Nanobody variants against a bacterial DUF3791 domain-containing protein

The target is a bacterial DUF3791 domain-containing protein, possibly a single domain of it. The site is mostly helical, with an adjoining loop, and mixes hydrophobic side chains with acidic ones.

Target sequence: MVQESFEFVVYMIHACANKWNRLPSFVYRKLAESGCIQKFLVPNYEILHTQSTDFVVSDIEEYLNVRKVAI

Starting nanobody (VHH): QLQLVESGGGLVQAGGSMRLSCAASGSFGFSVMGWHRQAPGKQRELVAAIVLRSTKYDDSVKGRFTISRDNTKNTVYLQMNSLKVEDTAVYYCARQGGYPSPIDYWGQGTQVTVSS

In silico complex, binder last:
């Protein structure tokens, strides 16, 4: 994982945790188990990091919804 | 095997508008879909890319072109406004697993010709 991609993933985990009122560890497990980190966030860093935080949180929510992951 | 079929190209006057469509034979999933173009004597270059709702544009088309997708139709669109002669190219729809990962699938291309 490129250093910038790792930092982006950590940043987005905390952004989701704040919005969802959940612990970062809970968010990490949900994103990891669903493949969101390895199949969505990391591969698309170059597109996603240019978007607003709220916009990317919204995309993460759509990813989880399609995969039927409860938050 | 995913197939991508472009349509909507043709001849248009400078300043005009045109909408390209790319119909996929299956779901996009969370893949990056994009439009690339190749002008005569030039290399194929990215025009726009989309993953879910996040977009990226080449600087030469920002504010003039809009990429969008319709998951219910498995179709990606490129709305091209304020067309210029330098936009003349063959436009290709493409799919890749992430950006800028290698392209998995290319469409056949559709010609866009902008006349002055």
């Amino acid at each position: 994982m490129v250093q910038e991609s790792f930092e982006f993933v950590v940043y987005m985990i905390h952004a989701c945790a704040n919005k969802w009122n959940r612990l970062p560890s809970f968010v990490y497990r949900k994103l990891a188990e669903s493949g969101c980190i390895q199949k969505f966030l990391v591969p698309n860093y170059e597109i996603l990091h240019t978007q607003s935080t709220d916009f990317v949180v919204s995309d993460i929510e759509e990813y989880l919804n399609v995969r039927k992951v409860a938050i | 095997q995913l197939q991508l079929v472009e349509s909507g190209g043709g001849l248009v006057q400078a300043g005009g508008s045109m909408r390209l469509s790319c119909a996929a034979s299956g779901s996009f999933g969370f893949s990056v879909m994009g439009w690339h173009r190749q002008a005569p004597g030039k290399q194929r270059e990215l025009v726009a890319a989309i993953v879910l709702r996040s977009t990226k544009y080449d600087d030469s088309v920002k504010g003039r072109f809009t990429i969008s997708r319709d998951n219910t139709k498995n179709t990606v669109y490129l709305q091209m406004n304020s067309l210029k002669v330098e936009d003349t190219a063959v436009y290709y729809c493409a799919r890749q697993g992430g950006y800028p990962s290698p392209i998995d699938y290319w469409g056949q291309g559709t010609q866009v010709t902008v006349s002055s």

All structures and binding outcomes here are computed, not measured. Numbering runs sequentially along each chain, without an antibody scheme.

At the start, the binder's CDR1 rests F30 against target Y63 and V66, and V32 against target I47. CDR2 covers the surface around target F40, Q51 and D59, while CDR3 meets the target loop at P43 and N44. Each round alters the best design so far, called the template.

1. V51I+R53H alters CDR2, where V51 lies against target F40, N44 and I47, while R53 touches target F55, hydrogen-bonds to S58 and forms a salt bridge with D59. The pair is worth a look because it is predicted to impair binding. No reliable pose emerges, and this round cannot separate the two changes.

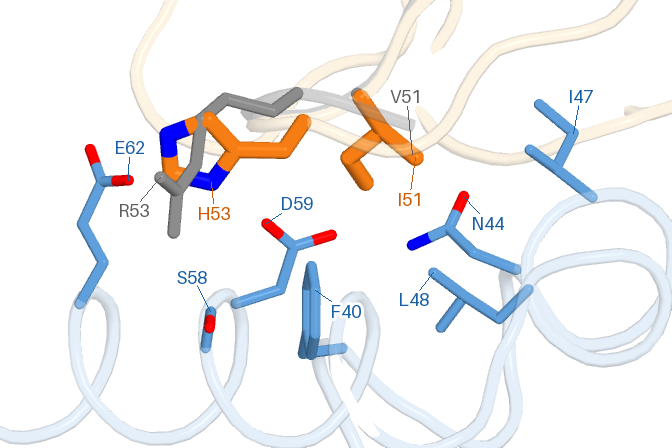
V51I+R53H near target F40, I47 and D59, with old side chains gray, new ones orange and target residues blue. Throughout, dashed lines are the polar contacts of just the one model drawn; the text counts only contacts that most of the models share.

2. Here G97V is examined, at a CDR3 glycine that grazes target P43 and N44. Predicted binding is essentially unaffected, and the template stays. Valine only brushes N44, so its added bulk apparently finds little to pack against.

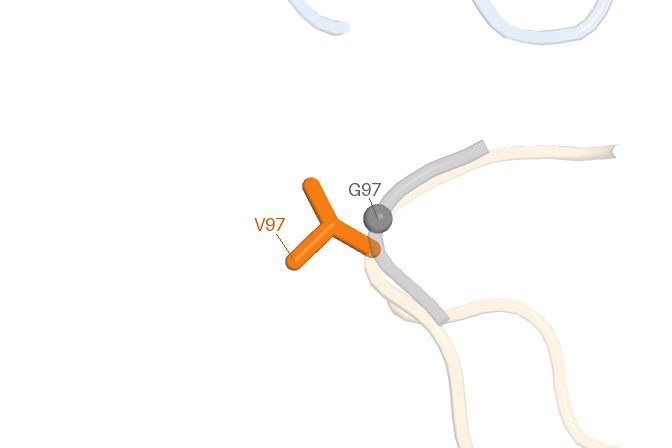
G97V, with no target residue close enough to be drawn.

3. The neighbouring binder residue, G98, also skims target P43 and N44. If G98N is introduced, binding is expected to weaken. The variant cannot be placed with confidence, so contacts do not explain why asparagine fares poorly in this template.

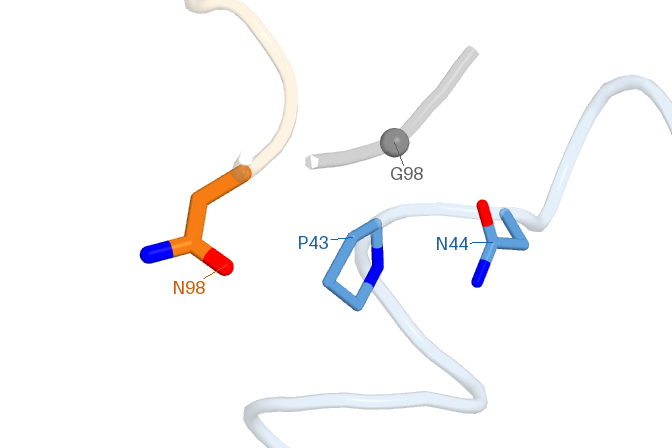
G98N laid onto the earlier design's pose, beside target P43 and N44.

4. R53H alone replaces the arginine that engages target F55, S58 and D59. It is of interest because modelled binding hardly moves. Histidine packs against D59 and hydrogen-bonds to both D59 and target E62, plausibly offsetting the lost salt bridge. The change is not kept, but it points to V51I, or the combination, as the trouble in round 1.

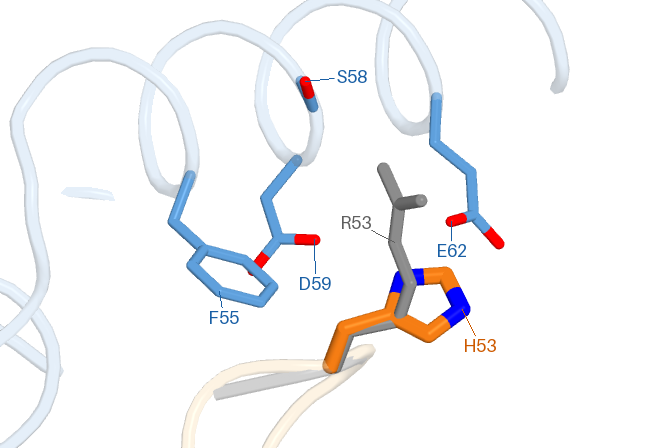
R53H with target F55, S58, D59 and E62.

5. Next comes R53Y, at the same arginine and its salt bridge to target D59. Computed binding is about the same, so arginine stays. Tyrosine lies against target F55, D59 and E62, and its backbone hydrogen-bonds to D59. In this template, other contacts seem able to stand in for the charge.

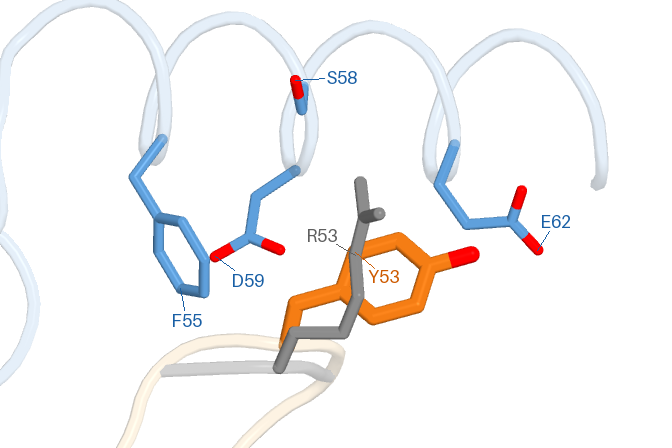
R53Y with target F55, S58, D59 and E62.

6. Binder A49, in CDR2, makes only glancing contact with target I47. If A49M is introduced, binding is predicted to weaken. There is no dependable pose to inspect, though the long methionine may crowd a space that suits a methyl group.

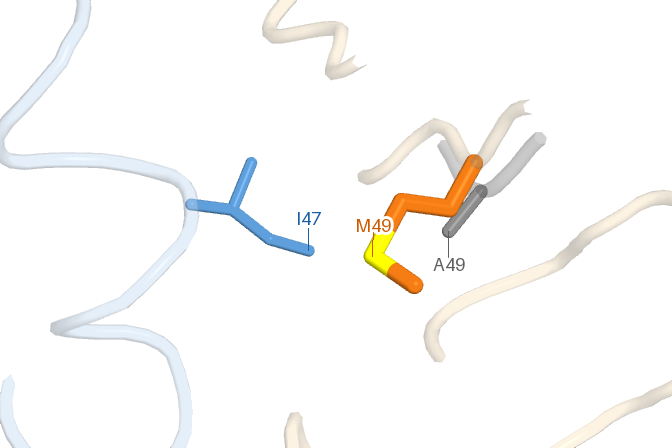
A49M beside target I47.

7. P100R replaces a CDR3 proline that scarcely reaches target E46. It deserves attention because it improves predicted binding, and it enters the template. Arginine forms a salt bridge with E46, hydrogen-bonds to target S5 and packs against target P43 and E46, while its backbone bonds to that of P43. The likely gain is twofold: a positive charge meets an acid, and the backbone acquires the amide hydrogen that proline lacks.

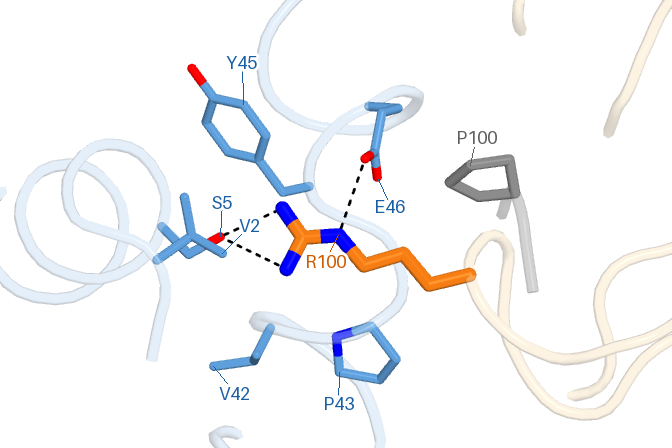
P100R with target S5, V42, P43 and E46.

8. Here R53I is examined in the new template, where R53 touches target F55 and pairs with D59. Modelled binding is greatly diminished, and no credible pose remains. Isoleucine offers the acid neither a charge nor a side-chain hydrogen bond, which may contribute.

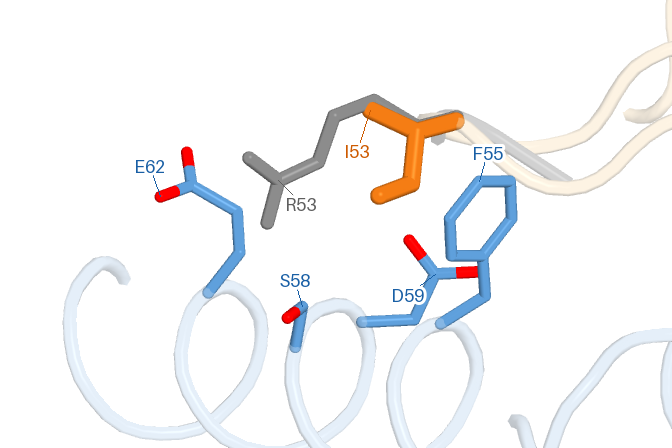
R53I with target F55, S58, D59 and E62.

9. R53Y returns, again replacing the arginine on target F55 and D59. If it is introduced now, binding is expected to weaken sharply. Tyrosine keeps only the F55 contact, and binder R100 loses its hydrogen bonds to target S5 and the P43 backbone. A change tolerated in round 5 is thus costly here, perhaps because CDR2 and CDR3 can no longer seat well together.

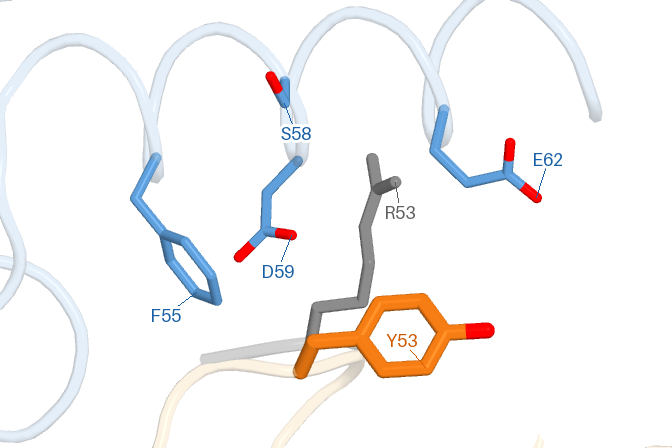
R53Y beside target F55, S58, D59 and E62.

10. V51N puts a polar amide where valine meets target F40, N44 and I47. It is instructive because it severely impairs predicted binding. The pose is uncertain, but burying an amide against phenylalanine and isoleucine would probably leave its hydrogen-bonding groups unsatisfied.

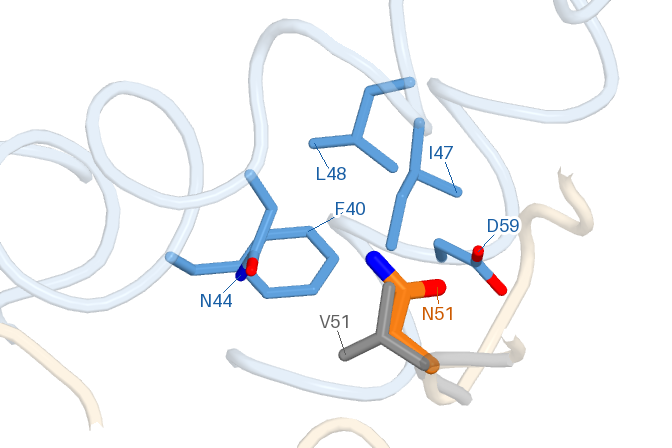
V51N laid onto the earlier design's pose, near target F40, N44 and I47.

11. Now V51I is examined alone, at the same valine against target F40, N44 and I47. Computed binding is diminished, though less than with asparagine. Isoleucine touches the same residues, so the contacts do not explain the loss. The space may simply fit valine too closely to welcome another carbon.

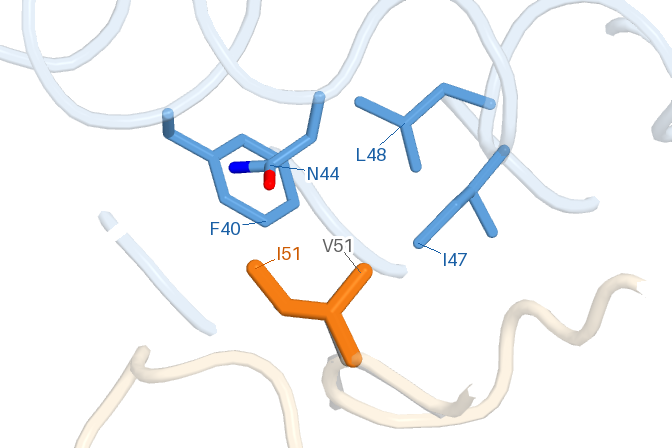
V51I with target F40, N44, I47 and L48.

12. Binder T55 hydrogen-bonds through its backbone to target Q51, and G98 lightly brushes target P43 and N44. If T55Q+G98Q is introduced, binding is predicted to improve, and both changes carry forward. Q55 keeps the backbone bond, while Q98 packs against P43 and hydrogen-bonds to the backbone of target K39. The new contacts are suggestive, but neither change is tested alone, so the credit belongs to the pair.

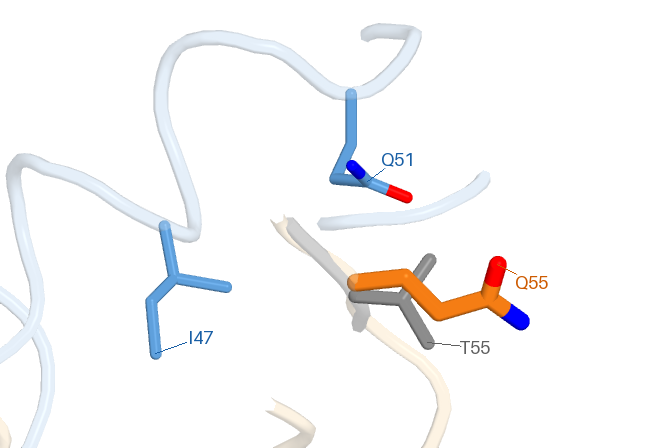
T55Q with target I47 and Q51.

13. Q98N shortens the side chain that reaches target K39 and P43. It merits a look because it improves modelled binding, and it joins the template. Asparagine keeps the P43 packing but loses the K39 bond, so the contacts leave the gain unexplained. The same residue fared poorly in round 3, which suggests that its value depends on context, possibly on how R100 holds CDR3.

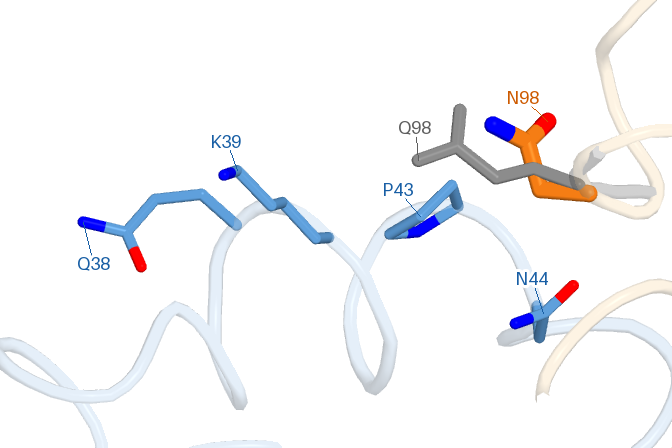
Q98N with target Q38, K39, P43 and N44.

14. Here L52D is examined, at a CDR2 leucine lying against target F40, D59 and E62. Predicted binding is greatly diminished, with no trustworthy pose. Aspartate probably both gives up the hydrophobic contact with F40 and brings a negative charge up to two acids.

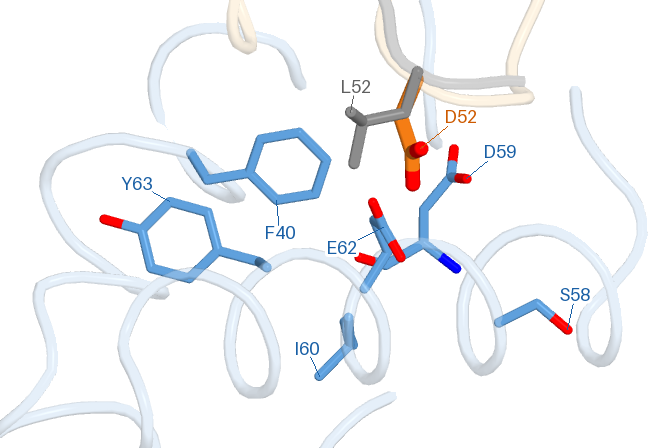
L52D laid onto the earlier design's pose, near target F40, D59 and E62.

15. Binder S54 touches target Q51 and hydrogen-bonds to D59 through both side chain and backbone. Binder Y99 rests on target E46 and I47, with backbone bonds to P43 and N44. If S54V+Y99I is introduced, binding is expected to weaken greatly. No convincing pose is found. Losing the serine hydroxyl, the aromatic ring or both could be responsible.

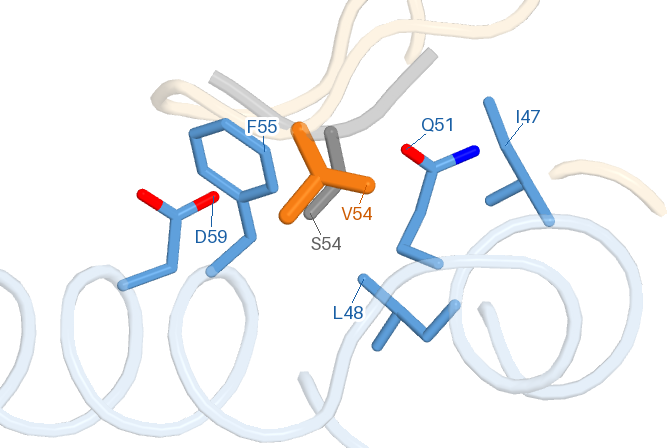
S54V with target Q51, F55 and D59.

16. Y99V removes the ring that lies on target E46 and I47, leaving binder S54 intact. It is informative because it impairs computed binding. Valine retains the backbone bonds and touches target N44, E46 and I47. However, binder R100 loses its backbone bond to target P43 and its packing against E46, and binder Q55 loses a backbone bond to target T50. The tyrosine probably helps seat the surrounding interface.

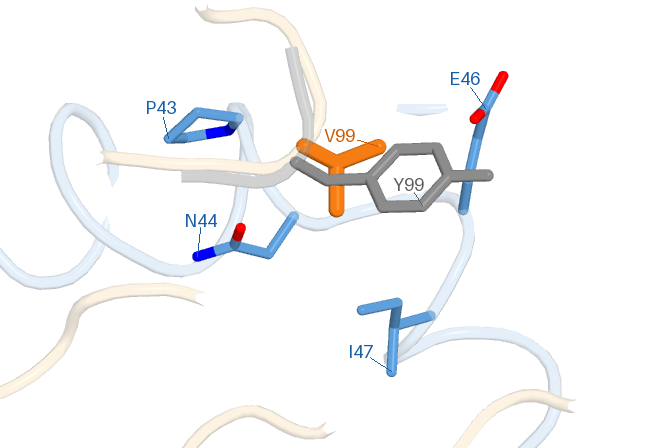
Y99V with target P43, N44, E46 and I47.

The highest-ranked variant is the template from round 13, which carries T55Q+G98N+P100R relative to the start. It is predicted to bind far better than the starting design, and its interface is modelled with confidence.

Final sequence: QLQLVESGGGLVQAGGSMRLSCAASGSFGFSVMGWHRQAPGKQRELVAAIVLRSQKYDDSVKGRFTISRDNTKNTVYLQMNSLKVEDTAVYYCARQGNYRSPIDYWGQGTQVTVSS

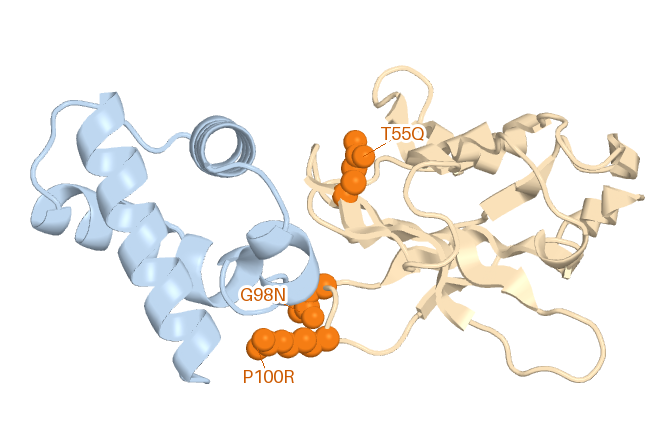
The whole final complex, with the target pale blue, the binder pale orange and side chains that differ from the start as orange spheres.

The predictions favor a binder that covers this target's hydrophobic patches and meets its acids with positive charges and hydrogen-bond donors. In CDR2, that means a compact valine at 51 against target F40 and I47, leucine at 52 against F40, and arginine at 53 with serine at 54 to engage target D59. Binder Q55 adds backbone bonds to target T50 and Q51. Binder F30, V32 and K56 supply further packing, although no round varies them.

In CDR3, the predictions favor tyrosine at 99 over target E46 and I47, and arginine at 100 to pair with E46, with both backbones bonded to target P43. Asparagine at 98 is favored with Q55 and R100 in place, but not in the starting design. The changes to avoid are added bulk at 49, a larger or polar residue at 51, an acid at 52, and a branched aliphatic residue at 53 or 99. Tyrosine at 53 is also disfavored once R100 is present, so a change judged in one template needs checking again in the next.